Q: What is the target, and where does the binder sit?

A: It is a coiled coil domain-containing protein from Rhodobacterales. A nanobody lies across its helices, on a patch of charged, polar and aromatic side chains. All structures and binding effects here are model predictions, so experiments might show otherwise.

Q: Here are the sequences, each numbered sequentially.

Target: MSERDAYIQKAKAQLDQWNAEIDKLEARAREASADGELAYRETLHDLRGKRDALEQRIEDTHKSGEAAWSDMRAGMDAAWKNLSEALEKAQSRFG

Starting nanobody: EVQLVESGGGLVQPGGSLRLSCAASGYSLSLYPMGWYRQAPGKGREFVAAIYFDGSTNYADSVKGRFTISRDNSKNTVYLQMNSLRAEDTAVYYCAAILLVSDRVKYWGQGTQVTVSS

Co-folded model of the target and the binder:
Amino acid sequence: MSERDAYIQKAKAQLDQWNAEIDKLEARAREASADGELAYRETLHDLRGKRDALEQRIEDTHKSGEAAWSDMRAGMDAAWKNLSEALEKAQSRFG
Amino acid sequence: EVQLVESGGGLVQPGGSLRLSCAASGYSLSLYPMGWYRQAPGKGREFVAAIYFDGSTNYADSVKGRFTISRDNSKNTVYLQMNSLRAEDTAVYYCAAILLVSDRVKYWGQGTQVTVSS
Repeated sequence: MSERDAYIQKAKAQLDQWNAEIDKLEARAREASADGELAYRETLHDLRGKRDALEQRIEDTHKSGEAAWSDMRAGMDAAWKNLSEALEKAQSRFG
Repeated sequence: EVQLVESGGGLVQPGGSLRLSCAASGYSLSLYPMGWYRQAPGKGREFVAAIYFDGSTNYADSVKGRFTISRDNSKNTVYLQMNSLRAEDTAVYYCAAILLVSDRVKYWGQGTQVTVSS
């Protein structure tokens, strides 16, 4: 298994786990009072945007040739960091 | 904030076993791959084991066949089962939350001492 293929397999599994965490936050948002509703909406919009960007980068990396892997890995690392920090912040705020 | 707290260290004779635990607080361990590192006196920290969400594990050659990493997300805990311990395994053992792409450690635990001695 190539380094790229191993990374993609691990990344997909970890993203599935993070999607489950986003689902928990969405459930909390549905329970929110009117006072908290805007903050939940803004947070969920941000999380979904970052999640979608990461999913797109995983897909692009999966479709790319091995020559592009080094450059795409750097973008993956940045997107990964962005989403993880946003999730930590959201869990601290709303969890 | 994420805090990682190790337990289960101690003094054990060569050939013995210990089970280390690492409990996370503040955030779910489900956000990160988890690992164990160790640091012997006068040496740098070295990788011991990691566990990823696809079920795969990775071990340092020096511990393969003797150590087993596992995780229990429902208890927010990761474990290291250490069998057939040797004097060379004496070290402070650290739990770690790992960044997937780089394998860089994002969060370190406090450490727990393991001493293998007659």

What do the binder replacements Y32F and L100D do?

A: Tyr32 hydrogen-bonds to target Glu88, and Leu100 rests against target Tyr7, Lys10, Ala11 and Trp80. The mutant ranks worse, with no reliable pose. Losing the hydroxyl or burying a charge could be responsible.

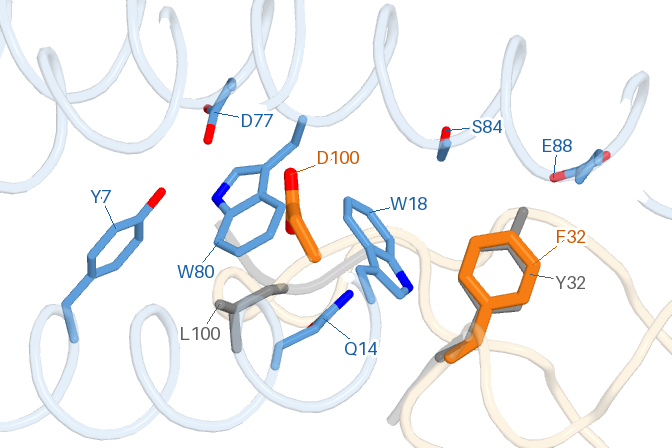
L100D and Y32F near target Tyr7, Trp80 and Glu88, with old side chains gray, new ones orange and target residues blue. The close-ups each come from a single predicted structure, whose polar contacts are dashed; the text counts only contacts that most of the models share.

Q: What about Y32Q, Y52S, S56V and Y107G?

A: Tyr32 and Tyr107 hydrogen-bond to target Glu88, while Tyr52 meets target Lys10 and Ser56 grazes it. Predicted binding is far weaker and the placement uncertain, perhaps because Glu88 loses both tyrosines.

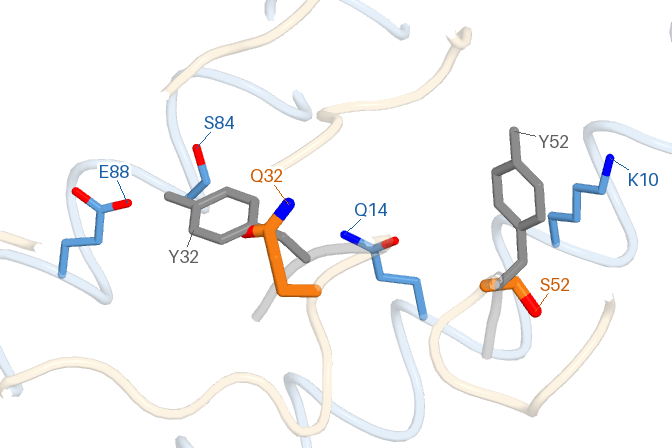
Y32Q and Y52S, laid onto the earlier pose, with target Lys10 and Glu88.

Q: And S28N, Y32M, P33D and L100F?

A: Besides the Tyr32 and Leu100 contacts, Ser28 brushes target Glu21 and Gln91, and Pro33 touches target Gln14. This mutant ranks far worse and has no dependable pose. Methionine cannot replace the tyrosine's hydrogen bond, though other replacements may contribute.

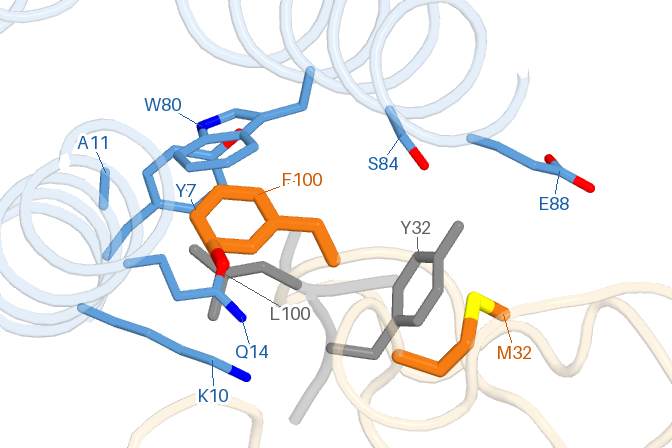
L100F and Y32M near target Tyr7, Trp80 and Glu88.

Q: What does L100Q do alone?

A: It replaces the leucine lying against target Tyr7, Lys10, Ala11 and Trp80, and is predicted to be harmless, with no gain to keep. Gln100 retains only Lys10, but binder Val101 reaches Ala11 and Asp103 pairs with Lys10, possibly compensating.

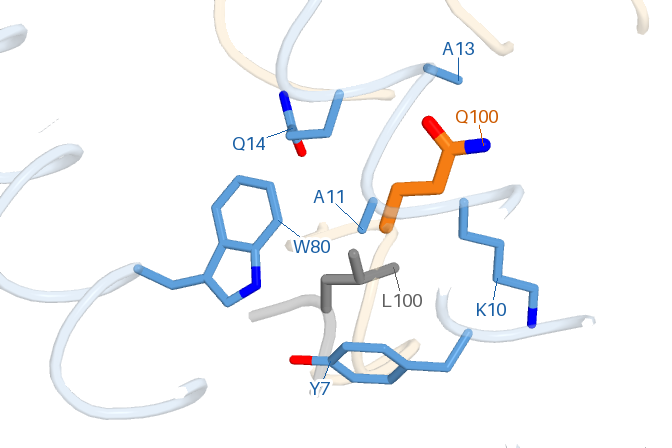
L100Q with target Tyr7, Lys10, Ala11 and Trp80.

Q: How do Y52N, L100V, R104E and K106I fare?

A: Tyr52 and Leu100 touch target Lys10, Arg104 has no steady partner, and Lys106 bonds to target Ser84 and Glu88. The mutant ranks about the same, and is not kept. The pose shifts, and Val100's new backbone hydrogen bond to target Gln14 may help offset the lost Glu88 salt bridge.

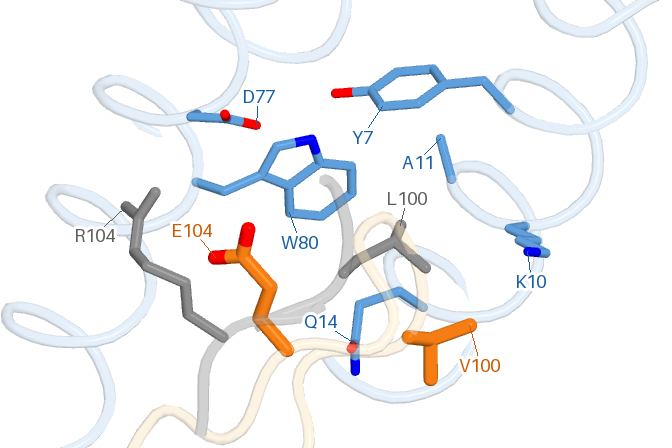
L100V and R104E with target Lys10, Gln14 and Asp77.

Q: And Y52K by itself?

A: Tyr52 leans on target Lys10. The mutant is predicted to bind more tightly and becomes the working design. Lys52 has no lasting contact, so the benefit seems indirect: the pose shifts, bringing binder Tyr32 and Leu99 against target Trp18 and giving Ser30 a backbone hydrogen bond to target Gln17.

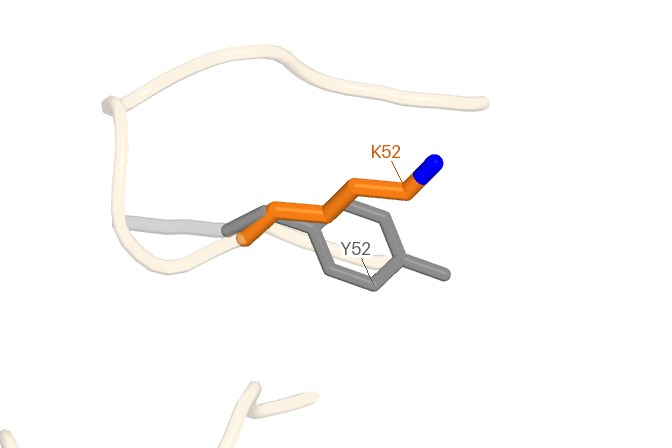
Y52K, with the old binder laid onto the new pose and no target residue close enough to draw.

Q: What happens with F53L and L100I?

A: Phe53 covers target Gln14 and Gln17. Leu100 now touches target Lys10 and Gln14, hydrogen-bonding to the latter through its backbone. The pair is predicted to diminish binding greatly. Leu53 keeps only Gln17, and Ile100 only its packing on Gln14, suggesting that this surface needs fuller coverage.

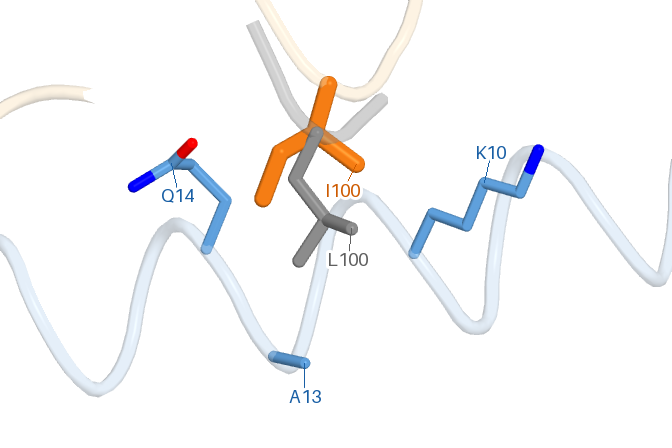
L100I with target Lys10, Ala13 and Gln14.

Q: And L100V alone?

A: It shortens the leucine that meets target Lys10 and Gln14, and the mutant is a poorer predicted binder. Val100 touches only Lys10. Losing Gln14 may explain this, since valine kept that contact in the earlier, neutral combination.

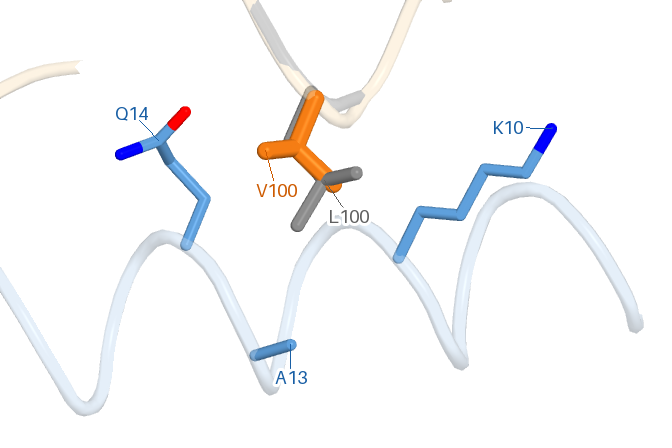
L100V with target Lys10, Ala13 and Gln14.

Q: What about F53W with R104E?

A: Phe53 lies over target Gln14 and Gln17, while Arg104 lacks a regular partner. The mutant ranks better and takes over as the working design. Trp53 keeps both neighbors and Glu104 stays unpaired, so contacts leave the gain unexplained. A broader ring or the altered charge could help.

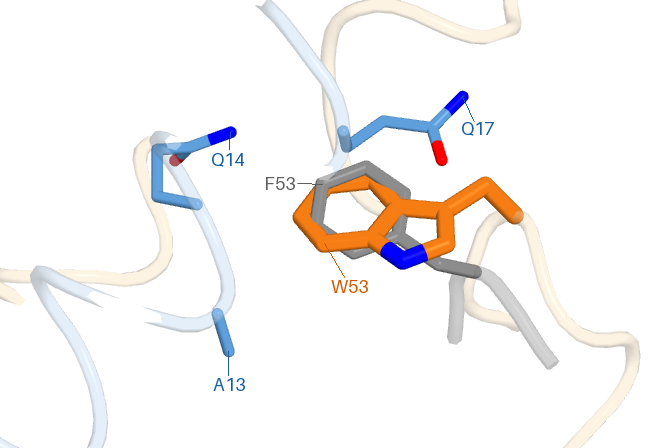
F53W with target Ala13, Gln14 and Gln17.

Q: What do S28Q and D103W do?

A: Ser28's backbone hydrogen-bonds to target Gln91, and Asp103 forms a salt bridge with target Lys10. Together the replacements are predicted to be very harmful. Gln28 merely rests on Gln91 and Trp103 skims Lys10, so the loss of these polar links is a likely cause.

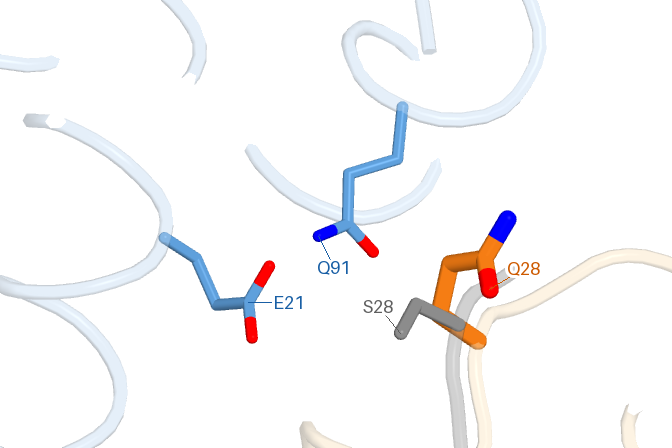
S28Q with target Glu21 and Gln91.

Q: And L31H?

A: Leu31 nestles among target Glu21, Leu87, Glu88 and Gln91, its backbone hydrogen-bonding to target Gln14 and Trp18. The mutant is predicted to bind far more weakly, and no trustworthy pose emerges. A flat, polar ring probably fits this niche less well than leucine.

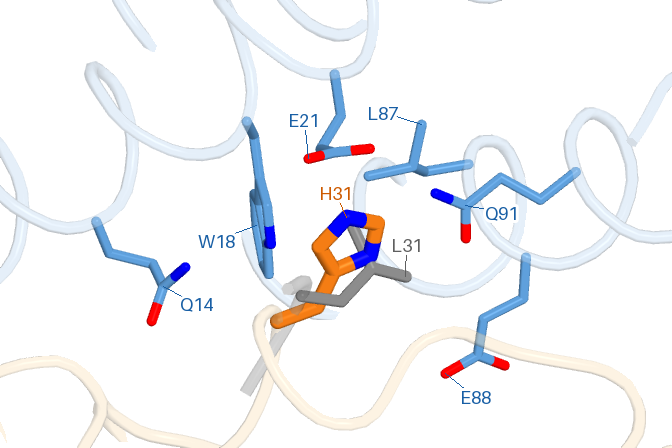
L31H with target Trp18, Glu21, Leu87 and Gln91.

Q: How about G26T, Y32F, D103T and Y107W?

A: Gly26 grazes target Glu88 and Ser92, both tyrosines hydrogen-bond to Glu88, and Asp103 pairs with target Lys10. The mutant ranks far worse, with its pose unresolved. Removing both hydroxyls and the salt bridge plausibly costs too much.

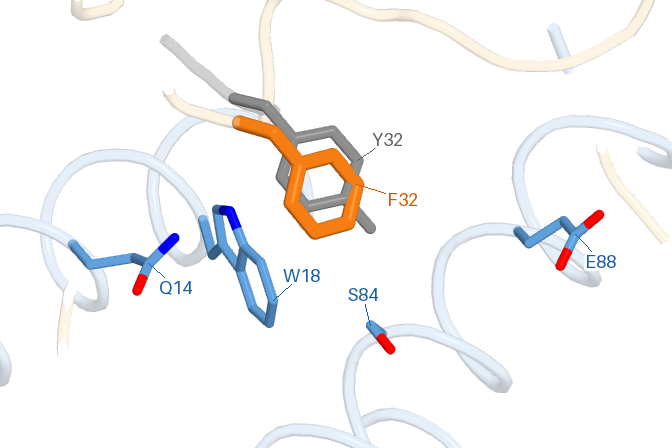
Y32F with target Trp18, Ser84 and Glu88.

Q: And Y27H, L31I, L99I and L100V?

A: Tyr27 brushes target Glu88 and Gln91, Leu31 sits by target Leu87, Leu99 meets target Gln14 and Trp18, and Leu100 holds Gln14. This is a far poorer predicted binder, without a convincing pose. Branching closer to the backbone may disturb the fit at the three leucine positions.

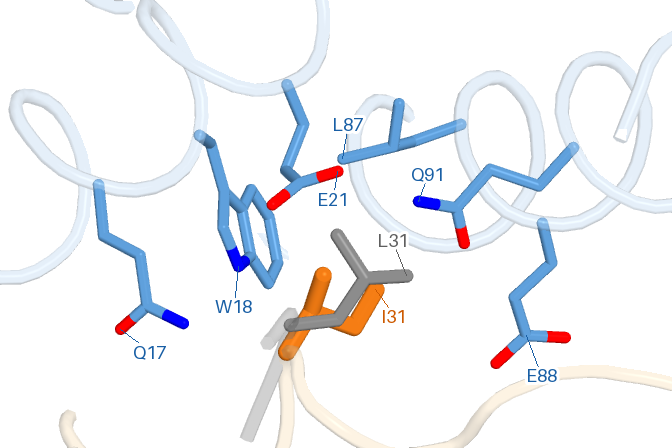
L31I with target Trp18, Glu21, Leu87 and Gln91.

Q: What comes of S30N, L100F, S102L and D103E?

A: Ser30 hydrogen-bonds to target Gln17 and Glu21, Leu100 holds target Gln14, Ser102 has no steady contact, and Asp103 pairs with target Lys10. The set is predicted to boost binding and becomes the working design. Asn30 keeps the Gln17 bond, Phe100 spans Lys10 and Gln14, and Glu103 retains the salt bridge. Leu102 reaches target Asp77 and Lys81, and binder Glu104 now pairs with Lys81. The wider footprint probably helps, though no replacement can take sole credit.

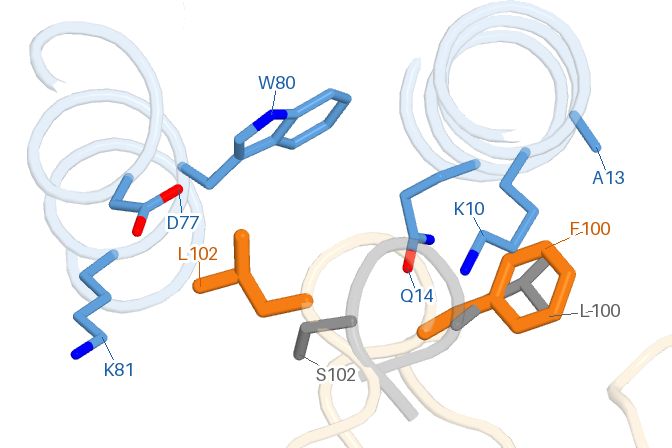
L100F and S102L with target Lys10, Gln14, Asp77 and Lys81.

Q: What about G26A, S28H, L31V and L102A?

A: Gly26 skims target Glu88 and Ser92, Ser28 bonds to target Gln91, Leu31 fills its niche, and Leu102 touches target Asp77 and Lys81. The mutant ranks far worse. His28 still bonds to Gln91, but Val31 loses target Gln14, Glu21, Glu88 and Gln91, and Ala102 hardly reaches the target. The smaller side chains likely leave gaps.

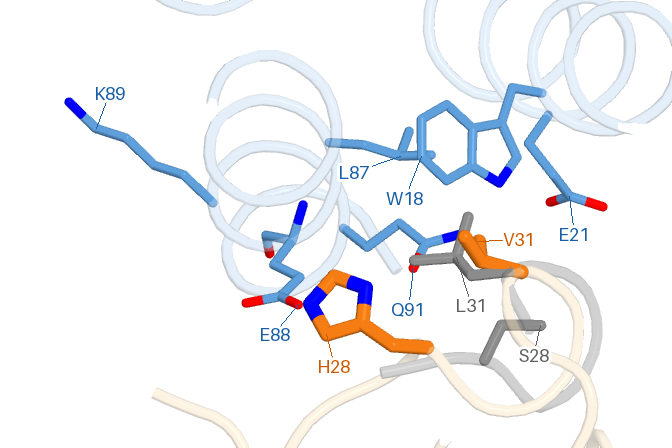
L31V and S28H with target Trp18, Leu87 and Gln91.

Q: And E103D?

A: Glu103 lies along target Lys10 and forms a salt bridge with it. Predicted binding is essentially unchanged, and the working design keeps glutamate. Asp103 preserves the bridge, suggesting that charge matters more than length.

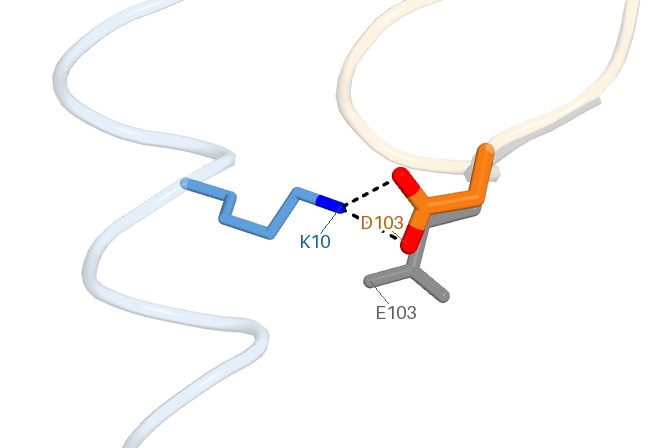
E103D with target Lys10.

Q: What do S28L, L31F, Y32F and L102E do?

A: Ser28 bonds to target Gln91, Leu31 sits by target Leu87, Tyr32 bonds to target Glu88, and Leu102 meets target Asp77 and Lys81. The mutant is predicted to bind much more weakly. Leu28 loses contact, Phe31 and Phe32 both lose Glu88, and so does binder Lys106. Glu102 also puts a negative charge beside Asp77, which is probably repulsive.

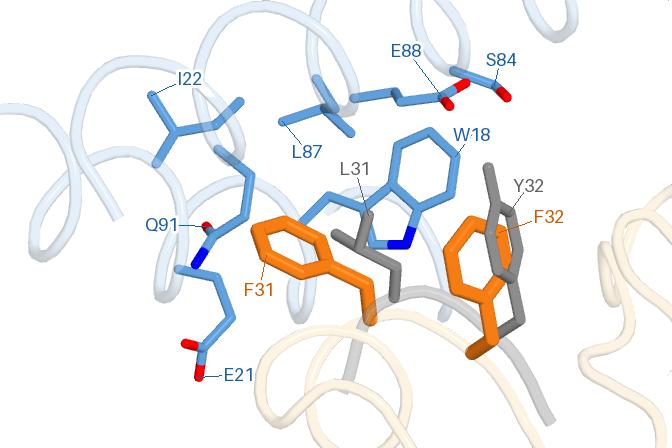
L31F and Y32F with target Trp18, Leu87 and Glu88.

Q: Which design is best overall?

A: The one carrying S30N, Y52K, F53W, L100F, S102L, D103E and R104E. It ranks far better than the start, and its interface is predicted with confidence.

Final nanobody: EVQLVESGGGLVQPGGSLRLSCAASGYSLNLYPMGWYRQAPGKGREFVAAIKWDGSTNYADSVKGRFTISRDNSKNTVYLQMNSLRAEDTAVYYCAAILFVLEEVKYWGQGTQVTVSS

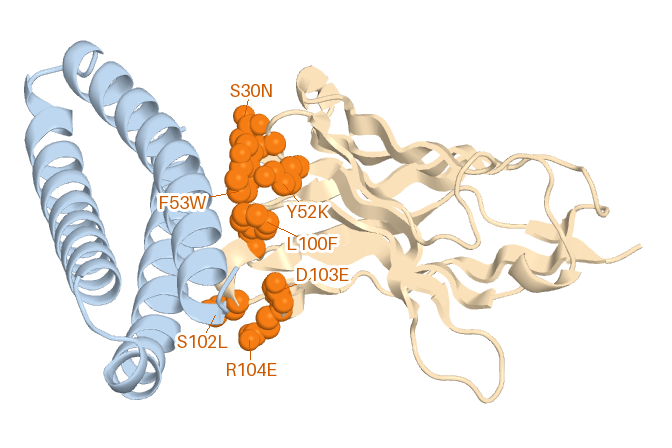
The final complex, with the target pale blue, the binder pale orange and changed side chains as orange spheres.

Q: What does this target want from a binder?

A: The predictions favor leucine at binder position 31, beside target Leu87, and tyrosine at 32, against target Trp18 and Glu88. Every mutant altering either ranks worse, though only L31H isolates the effect. Binder Tyr107 and Lys106 also bond to Glu88, while the backbones of 28 and 30 hold target Gln91 and Gln17.

The best design covers target Gln14 with aromatic rings at 53 and 100, and adds hydrophobic packing through Leu99, Val101 and Leu102. Acidic side chains at 103 and 104 pair with target Lys10 and Lys81. Lysine at 52 is favored over tyrosine, apparently through the pose it allows.

The predictions argue against removing the hydroxyls facing Glu88 or the charge at 103, shrinking 100 to valine in the shifted pose, and placing a small or acidic residue at 102. Most of these cautions come from combined replacements and remain tentative.